Interviewer: The target is the Halobacterial output domain-containing protein from Halobacteriales.

Target sequence: MIDGDETRNDAVDRGSETHQITYDPASSAPPSHVLVVGVADVAQVDPLELEPLHDAVDPATIDEFVGEGGLPDVDGRISFAFAGYDVHVHPCGLFEVTPAD

Starting minibinder sequence: SRRRRRRFRRISRMLKRAIKLLEKAGTPEALEYAEKLRAILLDLQSRSESKIEPAMDGFLEEADIFEDAAPKGDIPAIEAIAERVEAIYNKYFN

Predicted starting complex, target first:
């Protein structure tokens, strides 16, 4: 028996790389909308198939955080689970999206 | 809240079903309405529930009308629903 199952499963299960989405400040869409579209692209599904963002996080908080380059009482980044991903939102407009497993 | 989630799910289900019926109809007019409804639903999914709340009664009224039109395959009625949904959306969200 060839003992390589863990290595093969690791590649499949832990298609685990962090995906980066960058919010363009010139965009007409708010950061939260760009985030939803970006996560749908990572997941390779129609965005309408995702749960609403407002079930996971207050989108206004995301929009203000990115739009203002930070919030007075938030140190670092905003983190939450959405659509099976761990999402990290940076005030500069970088979104990091990693499978939640 | 649980009540807000149930109301939004009903609106979301109506919009998704309307989009599907309009896309199946396939006329240029129906496809244009389907595209508008897709954009509206995507935007609503990205908004805080408190921002959506003022428009919810209007959307739910259209969901009631949709339940009557959809089993009949009444595409003109579904297009009229889409037009009123767009008007409600523009009133509250521009």
């Amino acid at each position: 028996m060839i003992d390589g199952d863990e290595t093969r499963n690791d590649a499949v299960d832990r298609g685990s790389e962090t995906h980066q989405i960058t919010y363009d400040p010139a965009s007409s869409a708010p950061p939260s909308h760009v985030l939803v579209v970006g996560v749908a692209d990572v997941a390779q599904v129609d965005p309408l198939e995702l749960e609403p963002l407002h079930d996971a996080v207050d989108p206004a908080t995301i929009d203000e955080f990115v739009g203002e380059g930070g919030l007075p009482d938030v140190d670092g980044r905003i983190s939450f689970a959405f659509a099976g991903y761990d999402v990290h939102v940076h005030p500069c407009g970088l979104f990091e999206v990693t499978p939640a497993d | 809240s649980r009540r807000r989630r149930r109301r939004f799910r009903r609106i979301s289900r109506m919009l998704k079903r309307a989009i599907k019926l309009l896309e199946k109809a396939g006329t240029p007019e129906a496809l244009e309405y389907a595209e508008k409804l897709r954009a509206i639903l995507l935007d609503l999914q990205s908004r805080s529930e408190s921002k959506i709340e003022p428009a919810m009664d209007g959307f739910l009224e259209e969901a009631d009308i949709f339940e009557d039109a959809a089993p009949k395959g009444d595409i003109p009625a579904i297009e009229a629903i889409a037009e009123r949904v767009e008007a409600i959306y523009n009133k509250y969200f521009n």

Designer: All structures and substitution effects here are inferred from computational predictions, not measured.

Interviewer: What does tryptophan in place of the binder's Leu41 do?

Designer: Computed binding goes down. Leu41, in helix 2, rests against target Leu48, and with tryptophan no reliable complex is predicted. The double ring may be too bulky, and the starting design remains the incumbent.

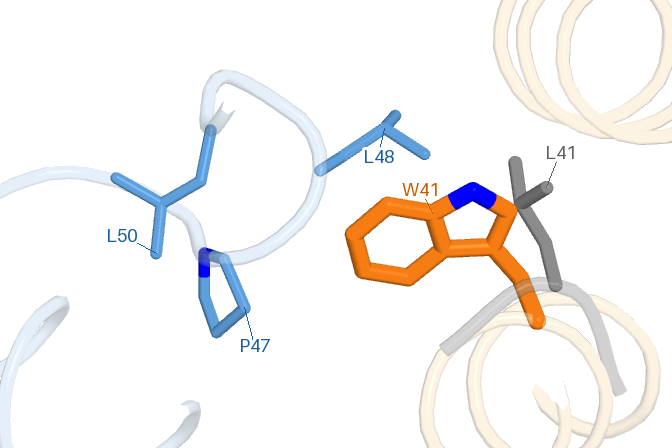
Tryptophan in place of binder Leu41, with the old side chain gray, the new one orange, and target Pro47, Leu48 and Leu50 blue. Dashes in these pictures mark polar contacts in a single prediction; some don't hold up in repeat predictions, and the text doesn't count them.

Interviewer: And aspartate in place of Ile19, in the binder's helix 1?

Designer: That is predicted to be very damaging. Isoleucine only grazes target Leu48, yet the variant has no dependable placement. A charge may be costly beside that nonpolar side chain.

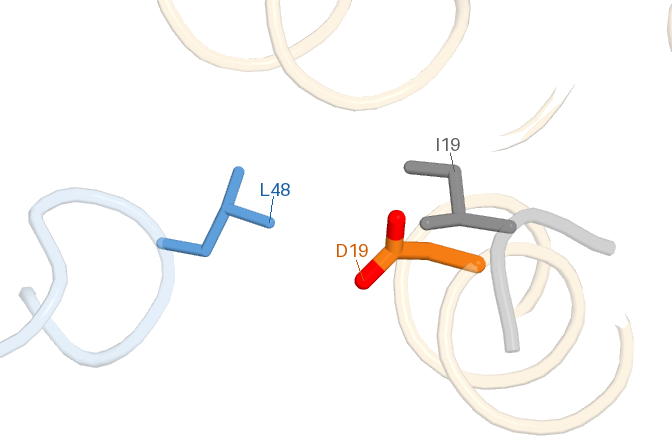
Aspartate in place of binder Ile19, with target Leu48.

Interviewer: What about arginine in place of Lys16, on the same helix?

Designer: It is expected to reduce affinity sharply. Lysine hydrogen-bonds to the backbone of target Leu48, while arginine leaves the docking uncertain. Both are positive, so shape or reach probably matters.

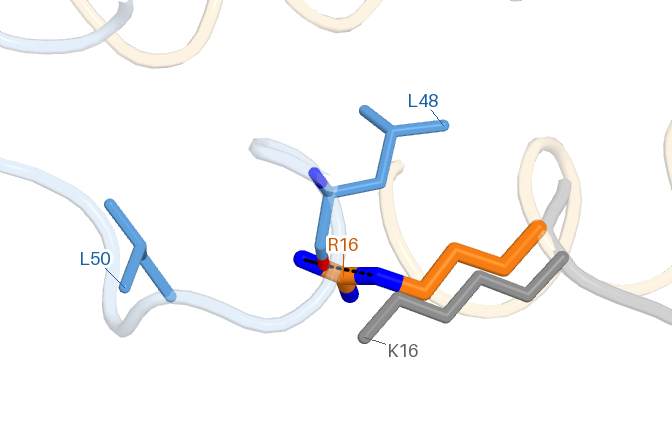
Arginine in place of binder Lys16, with target Leu48 and Leu50.

Interviewer: How does serine in place of the binder's Leu42 fare?

Designer: Computed binding goes down steeply. This helix 2 leucine lies against target His33 and Pro47. Serine, likely too small and polar to cover them, yields no convincing complex.

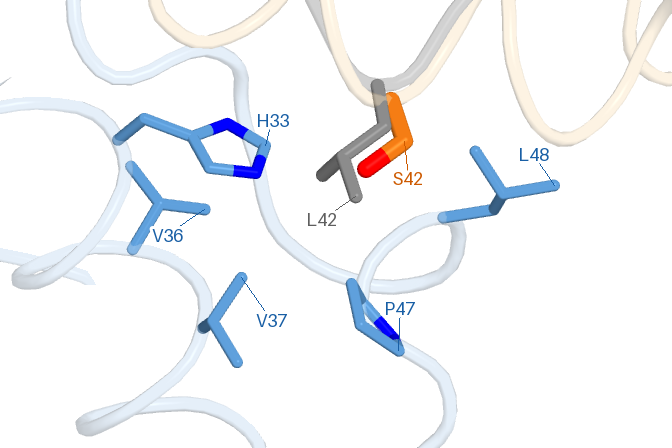
Serine in place of binder Leu42, with target His33, Val37 and Pro47.

Interviewer: And leucine in place of Phe8, in the binder's helix 1?

Designer: It is predicted to be highly damaging. The ring sits against target Pro52 and His54, and without it the binder's position is unclear. Those cyclic side chains may prefer a flat aromatic partner.

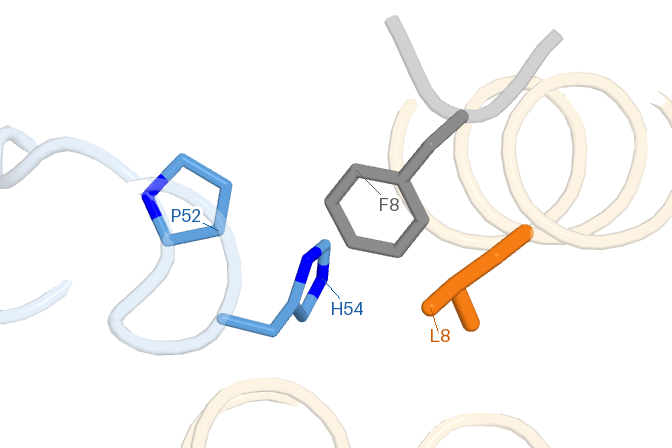
Leucine in place of binder Phe8, with target Pro52 and His54.

Interviewer: What comes of leucine in place of Glu49, in the binder's helix 3?

Designer: Computed binding goes up greatly, making this the incumbent. Glutamate touches target His54 but puts its negative charge near target Asp55. Leucine keeps the histidine contact and presumably relieves the repulsion.

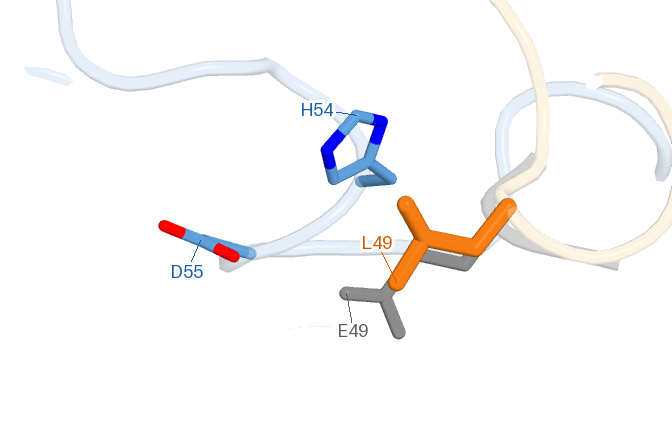
Leucine in place of binder Glu49, with target His54 and Asp55.

Interviewer: On that background, what about phenylalanine in place of the binder's Leu41?

Designer: It is expected to reduce affinity substantially. Phenylalanine still meets target Leu48, as binder Lys16 and Ile19 now do, and binder Leu42 reaches target Val37. These added contacts don't explain the loss.

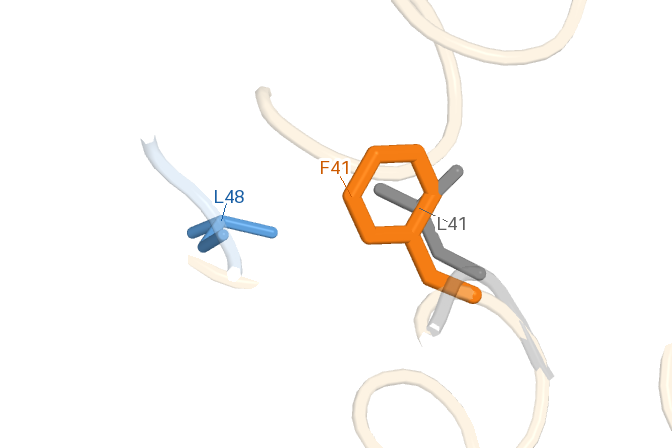
Phenylalanine in place of binder Leu41, with target Leu48.

Interviewer: And lysine in place of the binder's Leu42?

Designer: That is predicted to be severely damaging. Leucine covers target His33 in the incumbent, whereas lysine gives no trustworthy arrangement. As with serine, a polar group seems unwelcome near the target's valines.

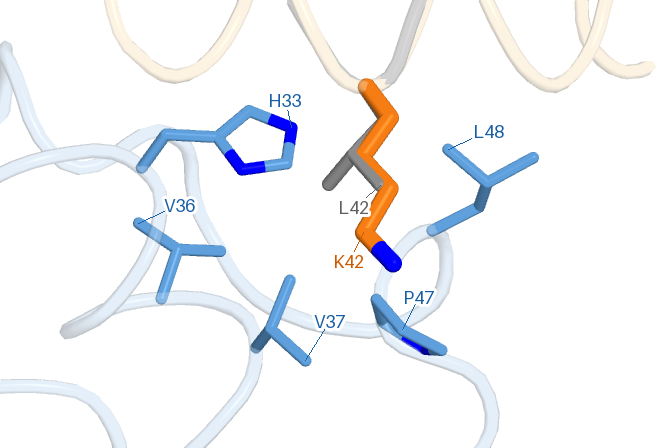
Lysine in place of binder Leu42, overlaid on the incumbent's pose, with target His33, Val36 and Val37.

Interviewer: What happens with tryptophan in place of the binder's Phe8?

Designer: Computed binding goes far down. The fit against target Pro52 and His54 gives way to an uncertain complex. Since leucine also fares badly, the site appears to favor phenylalanine's particular size and shape.

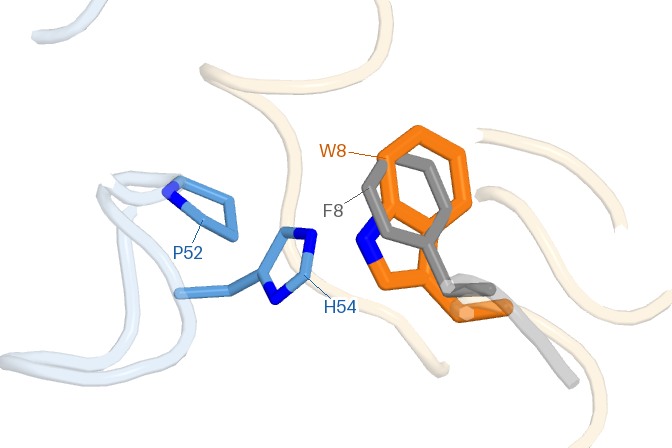
Tryptophan in place of binder Phe8, with target Pro52 and His54.

Interviewer: Suppose the binder has phenylalanine in place of Leu41 and glutamine in place of Arg47, in the loop after helix 2?

Designer: The pair is expected to reduce affinity greatly. Position 41 still touches target Leu48, and position 47 keeps its backbone hydrogen bond to target His54. Binder Ile19 gains contact with target Leu48 and binder Lys20 forms a salt bridge with target Glu49, but binder Lys16 loses its hydrogen bond. Phenylalanine could account for the drop, given its result alone.

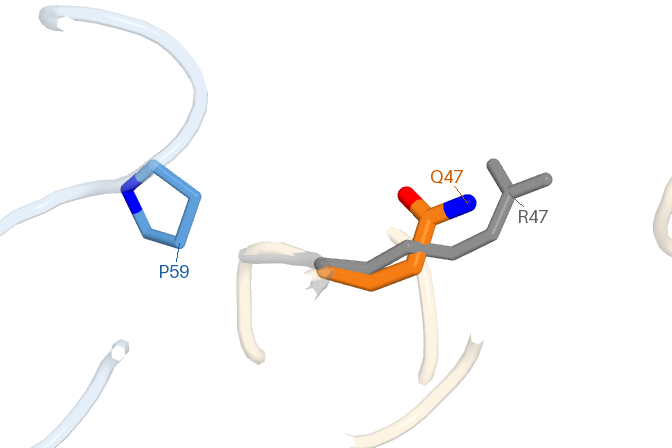
Glutamine in place of binder Arg47, with target Pro59.

Interviewer: What about tyrosine in place of both Asp43 and Ser48 on the binder?

Designer: Together they are predicted to be very damaging. Asp43, in helix 2, only brushes target His33, while the loop's Ser48 hydrogen-bonds to target Asp58 and the backbone of target Ala60. The variant has no clear docking. Crowding is plausible, but neither tyrosine can be singled out.

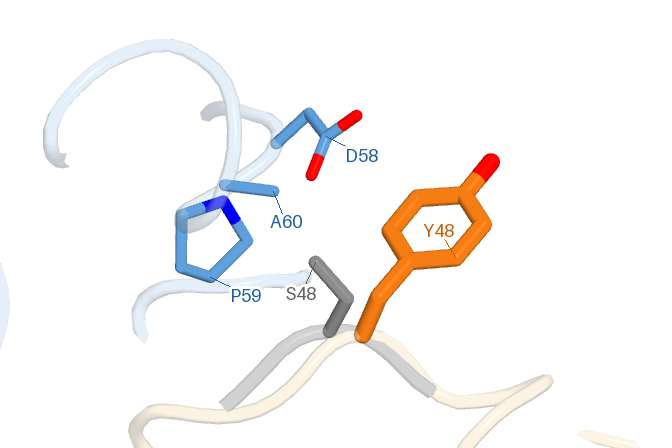
Tyrosine in place of binder Ser48, with target Asp58, Pro59 and Ala60.

Interviewer: And methionine in place of the binder's Leu41, with valine in place of its Ser48?

Designer: Computed binding goes down sharply, and no reliable complex emerges. Methionine is more flexible than the leucine facing target Leu48, and valine lacks serine's hydrogen-bonding hydroxyl. Either or both could be responsible.

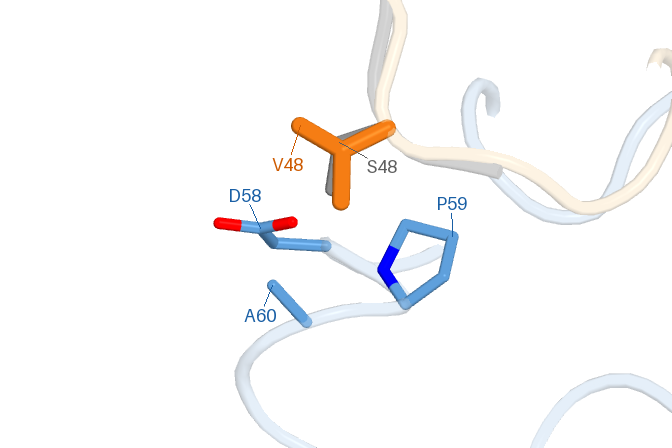
Valine in place of binder Ser48, overlaid on the incumbent's pose, with target Asp58, Pro59 and Ala60.

Interviewer: How does the round with histidine in place of the binder's Leu49 go?

Designer: It is expected to reduce affinity, so leucine stays. Histidine still meets target His54. Binder Arg5, Lys16 and Leu44 gain contacts with target Asp55, Leu48 and His54 respectively, while binder Ser46 leaves target His33. The more polar ring may suit this spot less well, though the contacts don't settle it.

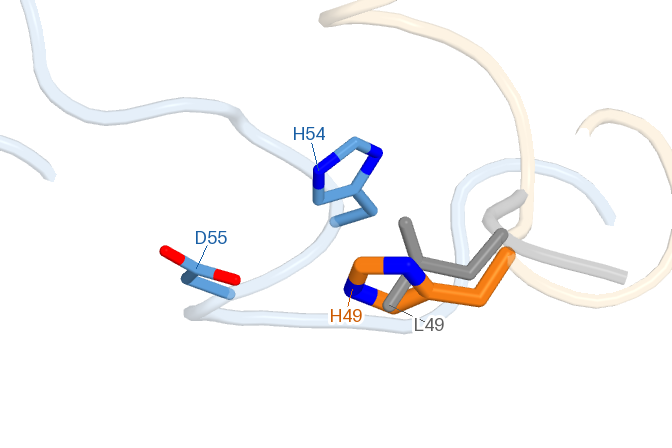
Histidine in place of binder Leu49, with target His54 and Asp55.

Interviewer: What of serine in place of Arg47 and leucine in place of Phe93 on the binder?

Designer: Computed binding goes up, and both enter the incumbent. Serine keeps the backbone hydrogen bond to target His54, and binder Ser46 now nestles against target Val36. Position 93, in helix 4, has no lasting target contact before or after. The credit can't be divided.

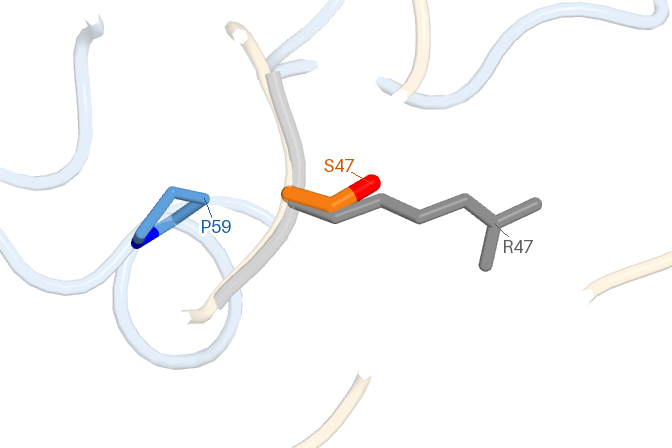
Serine in place of binder Arg47, with target Pro59.

Interviewer: And leucine in place of Gln45, in the binder's helix 2?

Designer: It is expected to enhance affinity and is carried forward. Leucine keeps the contact with target Pro52 and the backbone-to-backbone hydrogen bond with target Leu53, and adds target Leu48. Binder Leu42 also reaches target Val37. The extra nonpolar contact apparently outweighs binder Ser48 losing its hydrogen bonds.

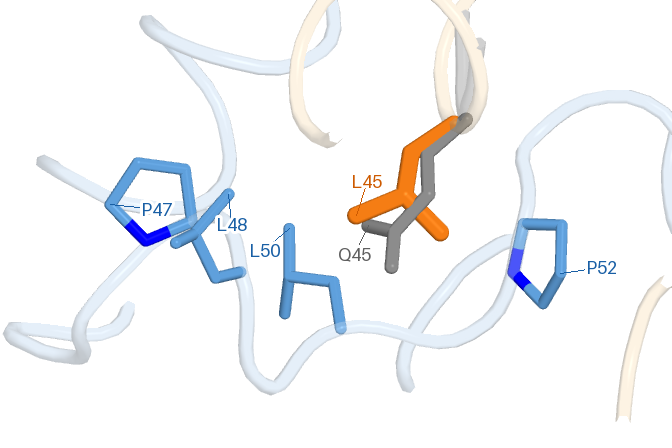
Leucine in place of binder Gln45, with target Pro47, Leu48, Leu50 and Pro52.

Interviewer: What if the binder takes lysine in place of Tyr33 and threonine in place of Ser47?

Designer: The pair is predicted to be tolerated, with about the same computed binding, so the incumbent stands. Position 33, in helix 2, makes no consistent target contact either way. Threonine loses the backbone hydrogen bond and merely skims target His54 and Pro59, but binder Ser48 regains its bonds to target Asp58 and Ala60, perhaps compensating.

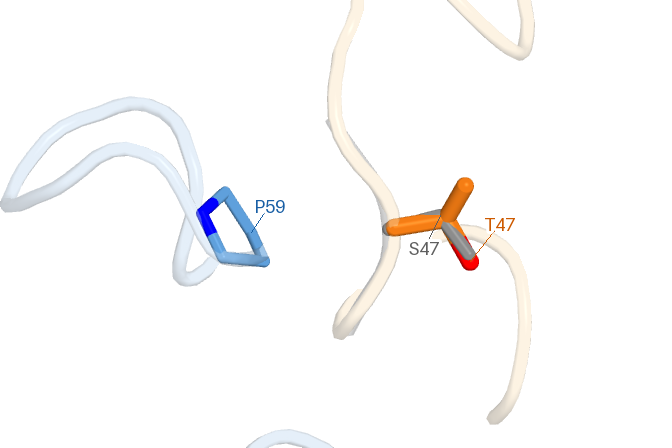
Threonine in place of binder Ser47, with target Pro59.

Interviewer: How about asparagine in place of the binder's Leu42 and tyrosine in place of its Ser48?

Designer: Computed binding goes down heavily. In the incumbent, Leu42 covers target His33 and Val37, while Ser48 lightly touches target His54, Asp58 and Pro59. The variant cannot be placed reliably. That fits the other polar substitutions at 42, although tyrosine may contribute.

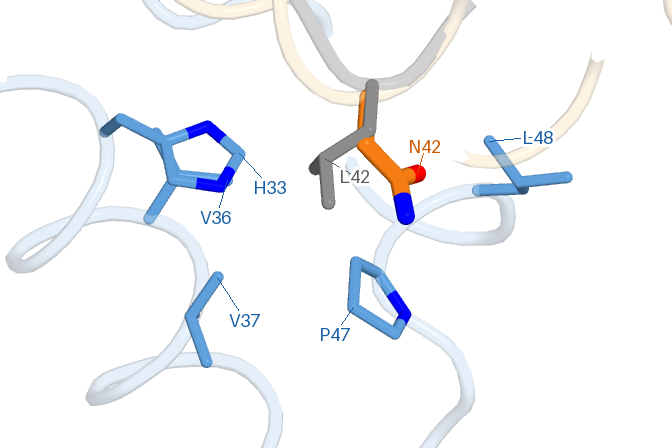
Asparagine in place of binder Leu42, with target His33, Val36 and Val37.

Interviewer: And arginine in place of the binder's Lys20, with alanine in place of its Ser47?

Designer: Computed binding is essentially unchanged, and neither is kept. Position 20, in helix 1, has no persistent target contact with either residue. Alanine preserves the bond to target His54, which uses the binder's backbone. Binder Asp43 gains a hydrogen bond to target His33 while binder Ser46 leaves target Val36, possibly an even trade.

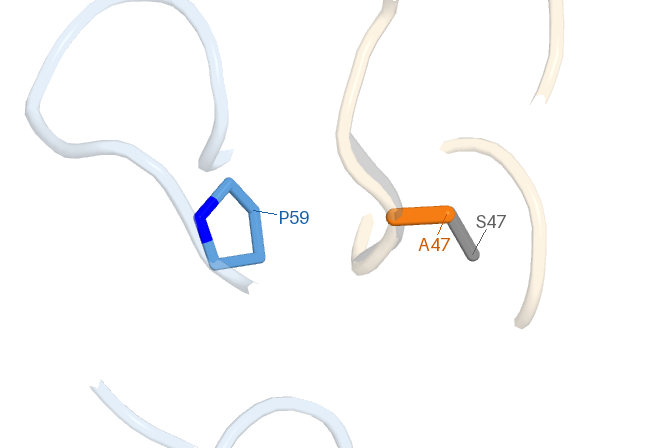
Alanine in place of binder Ser47, with target Pro59.

Interviewer: Which design comes out best overall?

Designer: The binder with leucine in place of Gln45, Glu49 and Phe93, and serine in place of Arg47. Its computed binding is far above the start's, and its interface is confidently predicted.

Final sequence: SRRRRRRFRRISRMLKRAIKLLEKAGTPEALEYAEKLRAILLDLLSSSLSKIEPAMDGFLEEADIFEDAAPKGDIPAIEAIAERVEAIYNKYLN

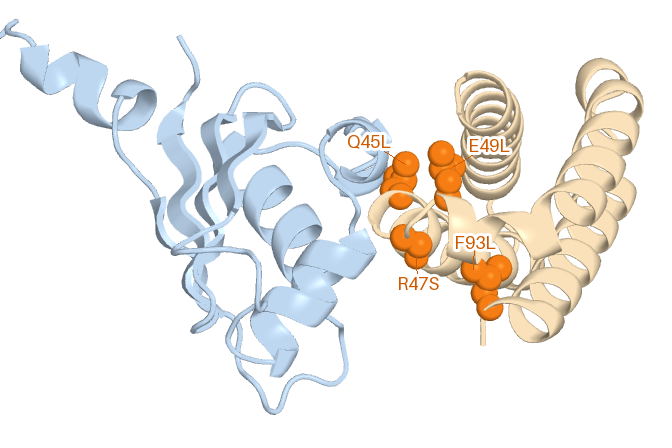
The whole final complex, with the target pale blue, the binder pale orange and side chains that differ from the start as orange spheres.

Interviewer: So what does this target want from a binder?

Designer: The predictions favor closely fitted nonpolar side chains. On the binder's helix 2, that means Leu41 against target Leu48, Leu42 against target His33 and Val37, and Leu45 against target Leu48 and Pro52. Binder Phe8 covers target Pro52 and His54, with binder Leu49 sharing that histidine.

Around them, binder Arg5 and Arg38 form salt bridges with target Asp55 and Asp46, though no round tests their worth. The backbone at binder positions 45, 46 and 47 hydrogen-bonds to target Leu53, Ser32 and His54, and several small side chains appear acceptable at 47.

On the binder, the predictions argue against a negative charge at 49 or 19, polar residues at 42, aromatic rings at 41, leucine or tryptophan at 8, and arginine at 16. Serine is the cautious choice at 48, since its larger replacements fare badly but appear only alongside other substitutions.